A binder for this site on ParE, a plasmid stabilization protein from an unclassified Roseateles, has to cover exposed hydrophobic side chains on helices and strands while accommodating the arginines and glutamine among them. Burying the former is favorable, but burying the latter without partners has a cost. The binder here was a 124-residue nanobody. All structures and outcomes below were computed, and none came from a binding experiment.

Target: MKVAFSRVAQTELFDILIRIFHENPFAARKMRKEFFRKLSLLAFQPGLGTRGEDFETRETFVKGRYRIVYRVEDEVLWIARIIHTARLWPPG

Starting nanobody: QVQLVESGGGLVQAGGSLRLSCAASGRTEFTNTMGWFRQAPGKEREFVAAIDLYSGSTYYADSVKGRFTISRDNAKNTVYLQMNSLKPEDTAVYYCAANFVPFGIELPSQYIYWGQGTQVTVSS

The two are predicted to dock like this:
Amino acid sequence: MKVAFSRVAQTELFDILIRIFHENPFAARKMRKEFFRKLSLLAFQPGLGTRGEDFETRETFVKGRYRIVYRVEDEVLWIARIIHTARLWPPG
Amino acid sequence: QVQLVESGGGLVQAGGSLRLSCAASGRTEFTNTMGWFRQAPGKEREFVAAIDLYSGSTYYADSVKGRFTISRDNAKNTVYLQMNSLKPEDTAVYYCAANFVPFGIELPSQYIYWGQGTQVTVSS
Repeated sequence: MKVAFSRVAQTELFDILIRIFHENPFAARKMRKEFFRKLSLLAFQPGLGTRGEDFETRETFVKGRYRIVYRVEDEVLWIARIIHTARLWPPG
Repeated sequence: QVQLVESGGGLVQAGGSLRLSCAASGRTEFTNTMGWFRQAPGKEREFVAAIDLYSGSTYYADSVKGRFTISRDNAKNTVYLQMNSLKPEDTAVYYCAANFVPFGIELPSQYIYWGQGTQVTVSS
């Protein structure tokens, strides 16, 4: 299944990775790989996430810290948002 | 943010060759894909070629396969488009573009950063 990003989601992912990079470049590269691995898995099995607040969207998580909000339209996995879950899961 | 600067456009006769360059600067750490798009007057911007900077995989529009080659010089953060066997139909403004993900390679909507474009004119 093809993957496409909203402009907001691409910007959100970039901001996440740059913020991590300023603290630890190796951690940023590792997190990037984890995001892409999750997205490839979702493209293969889009039903892995849970239903979101809207009946047309689903959600999944990366490392319990980031929520990927997505939907499937016309055989395309559309990534709508990538947002930090700090309110719900602050690790420290 | 990433800045893209194209160069190498110009006027060339049909059958000729040109090499376009796109130099990237700024926060290029997470640039995954760089590509070329073109727009002729009265037409929509169309995909030409792209390269995944991590895997080295290359992608081409059917209309340019066998004639155009995309390549990179990682030391200079620069991508090249070698255009051979040029046709009048290749006349357009060529834009360099970049995005952060290995998805949606052929879609203009998936590219975040764009250069200002360089004119290529192929005369018959």

Residues are numbered sequentially along each chain, not by an antibody scheme. Each variant was compared with the parent sequence, the best design up to that point.

## Variant 1: Y54F, V101I, F103Y

In the binder's CDR2, Tyr54 lay against target Arg32. In CDR3, Val101 touched target Phe5 and Phe36, and Phe103 met Val3, Phe5 and Leu39. Editing all three gave a predicted gain, and this variant became the parent sequence.

Phe54 stayed on Arg32, Ile101 traded Phe36 for Gln10, and Tyr103 added Phe36. Slightly larger CDR3 side chains may have covered the patch better, though no edit was tested alone.

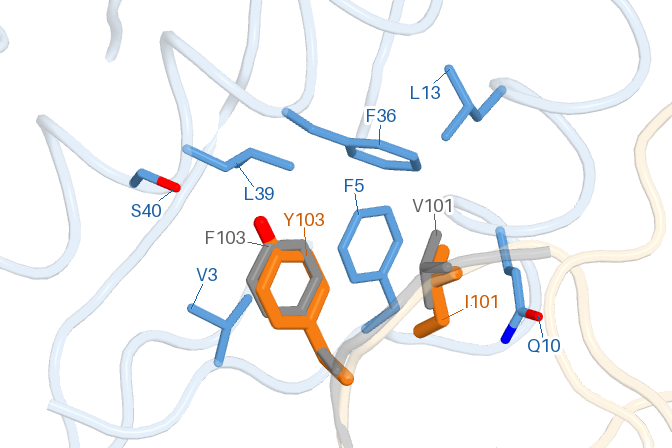
F103Y and V101I near target Val3, Phe5, Gln10 and Phe36, with old side chains gray, new ones orange and target residues blue. Throughout, dashed lines are the polar contacts of just the one model drawn; the discussion ignores those that don't recur across predictions.

## Variant 2: F100M, P102D, Y103K

In CDR3, Phe100 touched target Gln10 and Phe14, Pro102 rested on Phe36, and Tyr103 covered Val3, Phe5, Phe36 and Leu39. The predicted loss was large.

The binder could not be placed reliably. Two charges facing a hydrophobic surface were a plausible cause.

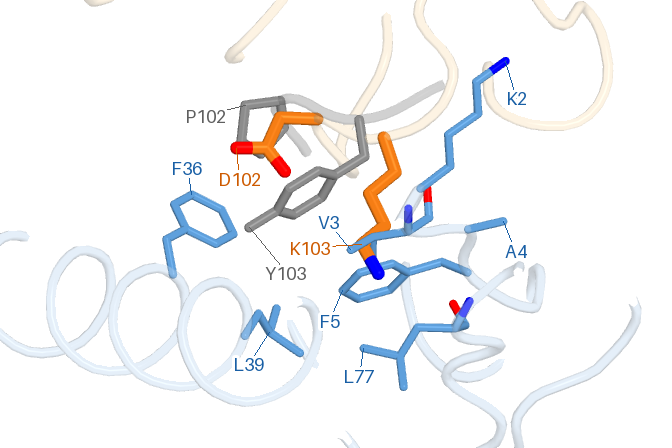
Y103K and P102D laid onto the parent's pose, near target Val3, Phe5, Phe36 and Leu39.

## Variant 3: P102A

Binder Pro102, the neighbor of target Phe36, was changed by itself. A large predicted loss followed.

No dependable binding pose emerged. Proline both offers a nonpolar ring and restricts the backbone, so it may have held CDR3 in shape.

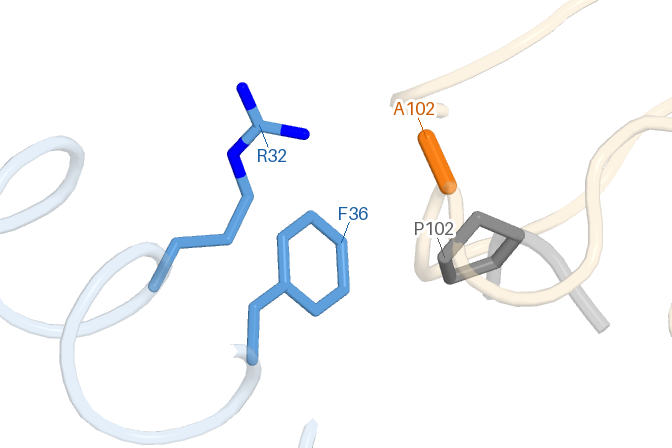
P102A beside target Arg32 and Phe36.

## Variant 4: I112T

Ile112, late in CDR3, leaned on target Arg7 and Gln10. Threonine there produced a large predicted loss.

Thr112 hydrogen-bonded to Gln10, but the backbones of binder Phe100 and Gln110 stopped doing so, and Ile101 lost touch with it too. One new bond apparently could not repay the disruption around it.

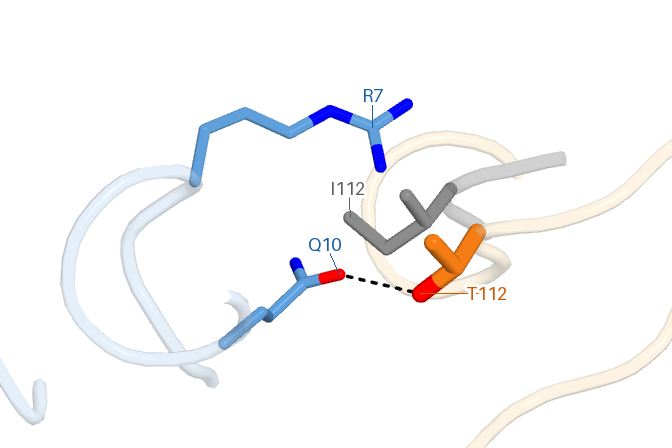
I112T next to target Arg7 and Gln10.

## Variant 5: L107E

CDR3's Leu107 had no lasting contact with the target. Glutamate brought a predicted gain and was carried forward.

Glu107 also stayed clear, while binder Arg27 gained a hydrogen bond to target His22. The contacts offered no direct explanation, though a charge may suit an exposed position better than leucine.

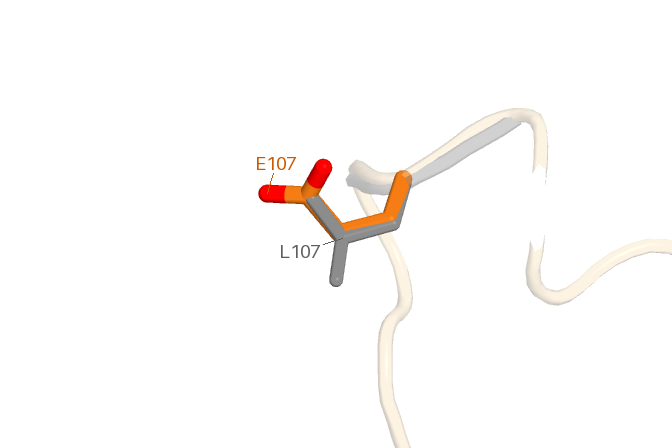
L107E, with no target residue close enough to be drawn.

## Variant 6: Y103L

This edit put leucine where the binder's tyrosine spanned target Val3, Phe5, Phe36 and Leu39. The result was a large predicted loss.

The pose became uncertain. Hydrophobicity alone seemed insufficient here, perhaps because leucine lacks a ring's reach and flat face.

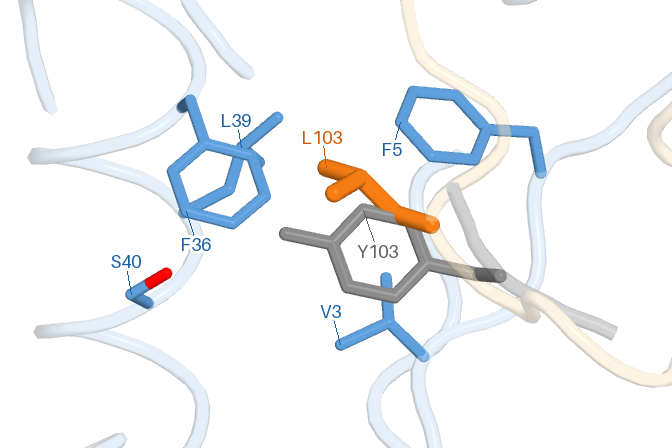
Y103L facing target Val3, Phe5, Phe36 and Leu39.

## Variant 7: E29D, Y103G, Q110R

CDR1's Glu29 lay along target Ile18 and Phe21, and Tyr103 filled its hydrophobic patch. Binder Gln110 touched target Ala4 and hydrogen-bonded to Gln10 and the Phe5 backbone. Together the edits caused a large predicted loss.

Again the complex had no trustworthy geometry. Removing the ring at 103 may have been enough, so little could be concluded about the other edits.

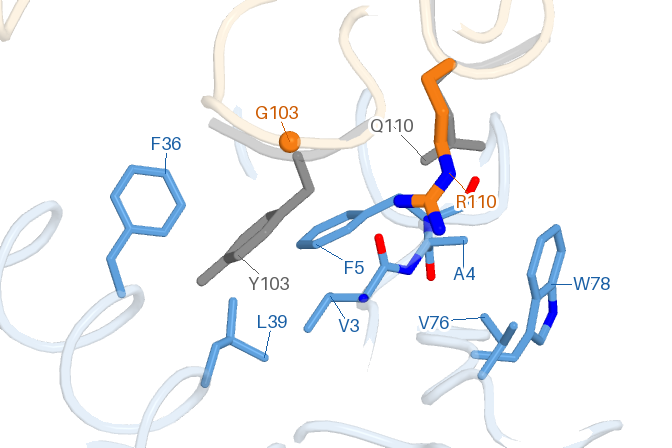
Q110R and Y103G laid onto the parent's pose, near target Ala4, Phe5, Phe36 and Leu39.

## Variant 8: I112Q

Binder Ile112 sat against target Arg7 and Gln10, with a backbone hydrogen bond to Arg7. With glutamine, the predicted loss was large.

Gln112 only grazed Arg7, Gln10 and Thr11. Binder Tyr111 picked up a backbone bond to Arg7, but those from Phe100 and Gln110 to target Gln10 vanished. As with threonine, a polar replacement seemed to unsettle this corner.

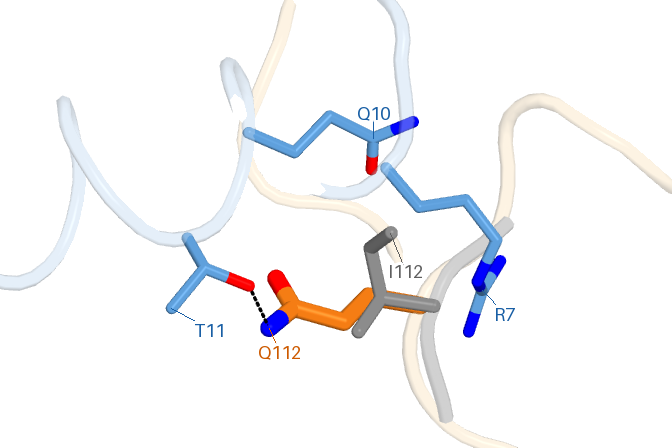
I112Q among target Arg7, Gln10 and Thr11.

## Variant 9: F54Y, I101V, Y103F

These edits restored three starting residues while keeping Glu107. Binder Phe54 had touched target Arg32, Ile101 had met Phe5 and Gln10, and Tyr103 had covered its usual patch. The reversal gave a predicted loss.

Val101 regained Phe36 as Phe103 gave it up, and binder Arg27 left target Ile18. This supported the first variant's trio without separating its members.

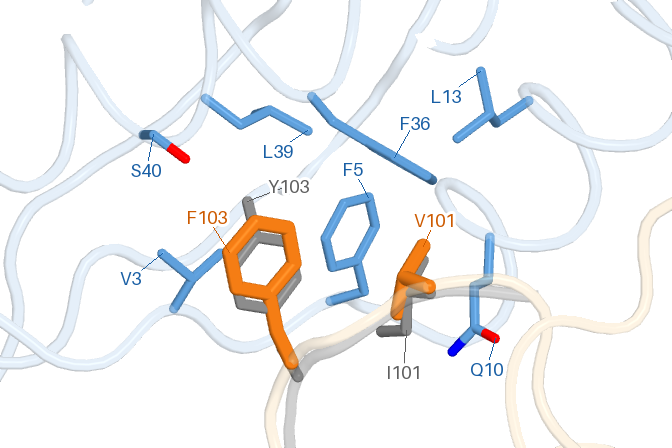
Y103F and I101V near target Phe5, Gln10, Phe36 and Leu39.

## Variant 10: F54I, Y103I, I112L

Aliphatic side chains replaced binder Phe54 on target Arg32, Tyr103 on the patch around Phe5, and Ile112 on Arg7 and Gln10. This combination suffered a large predicted loss.

Ile54 hardly reached Arg32, Ile103 kept only Val3 and Phe5, and Leu112 kept only Arg7. All three covered less of the target, suggesting that shape mattered as well as greasiness.

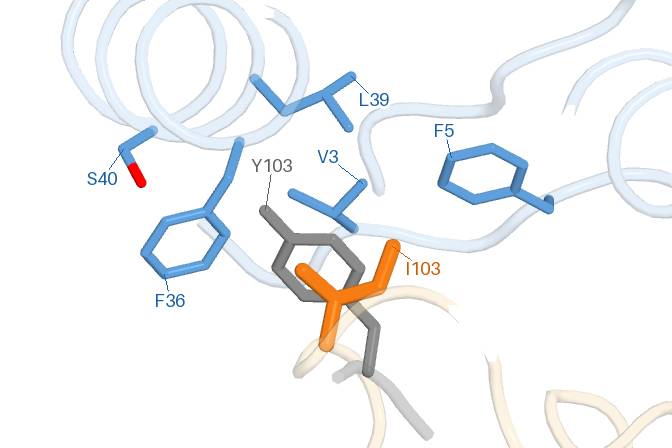
Y103I facing target Val3, Phe5, Phe36 and Leu39.

## Variant 11: F30Y, I101V

CDR1's Phe30 nestled among target Leu17, Ile18, Phe21, Ala28 and Arg32, while Ile101 touched Phe5 and Gln10. The pair led to a large predicted loss.

Tyr30 lost Ala28 and picked up Phe14, and Val101 added Phe36. The hydroxyl may have fitted this mostly nonpolar hollow poorly, though that edit was not isolated.

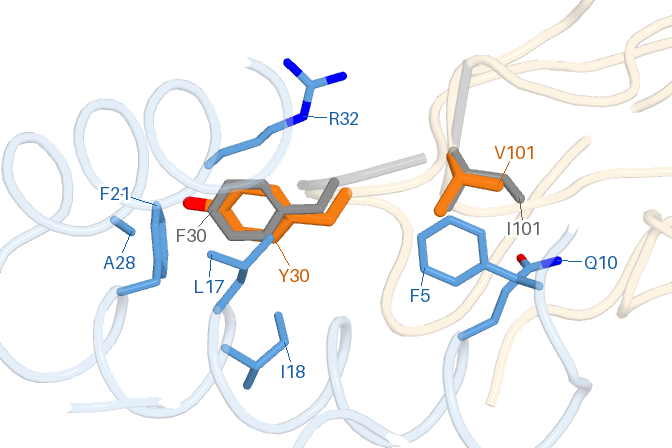
F30Y and I101V near target Phe5, Leu17, Ile18, Phe21 and Ala28.

## Variant 12: R27S, F100Y

CDR1's Arg27 touched target Phe14 and Ile18 and hydrogen-bonded to His22. Binder Phe100 lay on Gln10 and Phe14, with a backbone bond to Gln10. A predicted gain made this the new parent sequence.

Ser27 merely brushed Phe14, Tyr100 kept its predecessor's contacts, and binder Glu29 formed a salt bridge with target Arg29. Shedding a positive charge near an arginine-rich surface may have helped, but either edit could have been responsible.

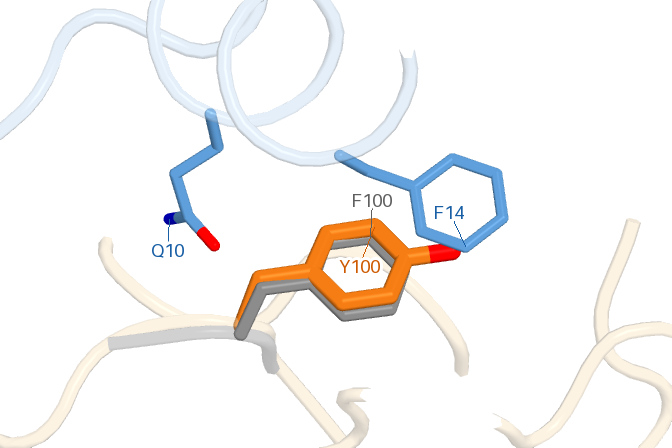
F100Y against target Gln10 and Phe14.

## Variant 13: Y100R, E107I

Binder Tyr100 engaged target Gln10 and Phe14, whereas Glu107 had no persistent partner. The prediction was a large loss.

The pose shifted, Arg100 retained only Phe14, and the Glu29 salt bridge broke. Ile107 remained off the target. Losing the ring or making the binder more positive could each have contributed.

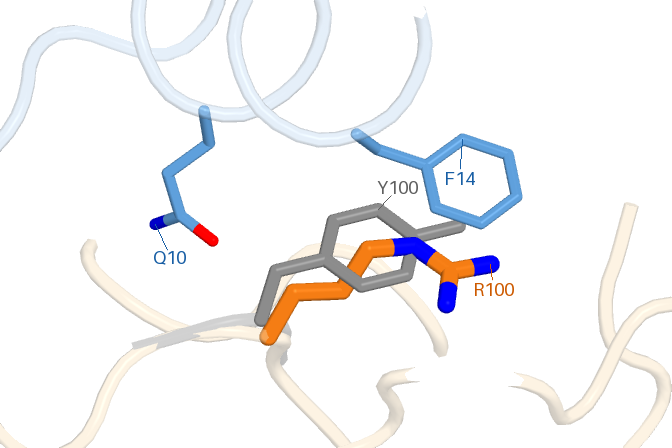
Y100R beside target Gln10 and Phe14.

## Variant 14: Y103Q, E107W

Here binder Tyr103, on target Val3, Phe5, Phe36 and Leu39, changed along with the unengaged Glu107. They gave a large predicted loss.

Trp107 reached target Lys2 and Ala4, but Gln103 held only Val3. New contact at the edge probably could not replace the ring's coverage.

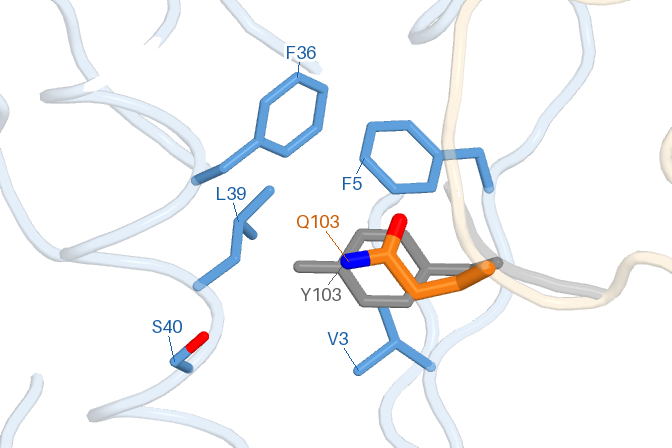
Y103Q facing target Val3, Phe5, Phe36 and Leu39.

## Variant 15: N32D, I112T

CDR1's Asn32 hydrogen-bonded to target Arg32, and binder Ile112 touched Gln10 while its backbone bonded to Arg7. A large loss was predicted.

Asp32 made a salt bridge with Arg32, but Glu29 lost its own. Thr112 again bonded to Gln10 as the Tyr100 backbone let go. Since I112T had been costly alone, the value of Asp32 remained unclear.

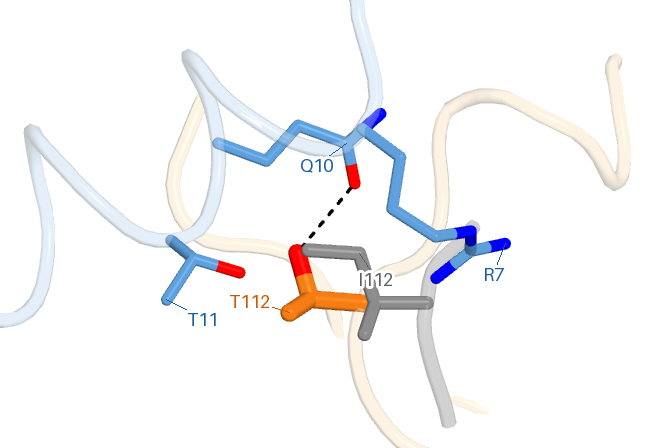
I112T near target Arg7, Gln10 and Thr11.

## Variant 16: F30Q

Binder Phe30 occupied the hollow lined by target Leu17, Ile18, Phe21, Ala28 and Arg32. Glutamine incurred a large predicted loss.

Gln30 touched only Phe14 and Ile18, and both the Glu29 salt bridge and the Ile112 backbone bond disappeared. The nonpolar ring had probably anchored CDR1.

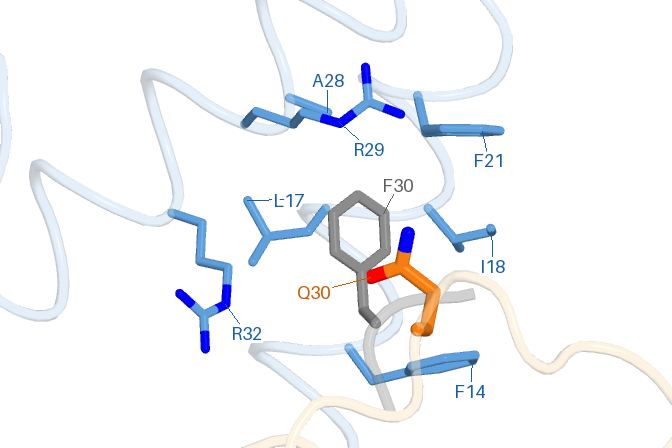
F30Q near target Phe14, Leu17, Ile18, Phe21 and Ala28.

## What the target wants

Variant 12 was the best design overall, carrying R27S, Y54F, F100Y, V101I, F103Y and L107E. It showed a large predicted gain over the start, with a confidently modelled interface.

Final nanobody: QVQLVESGGGLVQAGGSLRLSCAASGSTEFTNTMGWFRQAPGKEREFVAAIDLFSGSTYYADSVKGRFTISRDNAKNTVYLQMNSLKPEDTAVYYCAANYIPYGIEEPSQYIYWGQGTQVTVSS

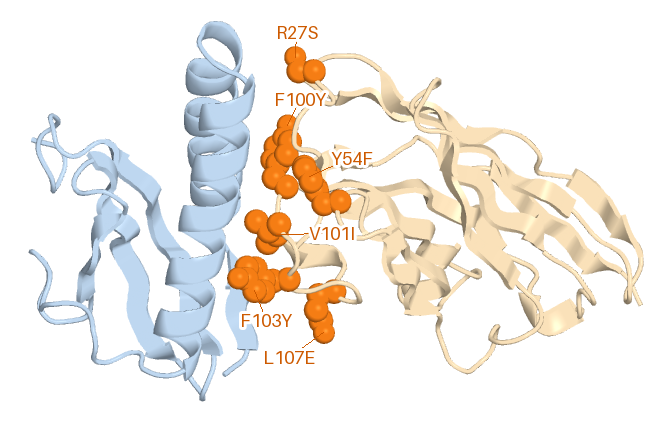
The final complex, with the target pale blue, the binder pale orange and side chains that differ from the start as orange spheres.

The predictions favored two aromatic anchors on the binder: Phe30 among target Leu17, Ile18 and Phe21, and Tyr103 across Val3, Phe5, Phe36 and Leu39. They also favored proline at 102, isoleucine at 112 and glutamate at the noncontacting 107. Evidence for Phe54, Tyr100, Ile101 and Ser27 came only from combined edits.

Polar contacts completed the modelled interface, with binder Glu29 paired to target Arg29, Asn32 to Arg32, and the backbones of Tyr100 and Gln110 to Gln10. The predictions argued against nonaromatic residues at 103, polar groups at 30 or 112, and trading a well-fitted hydrophobic side chain for one new hydrogen bond.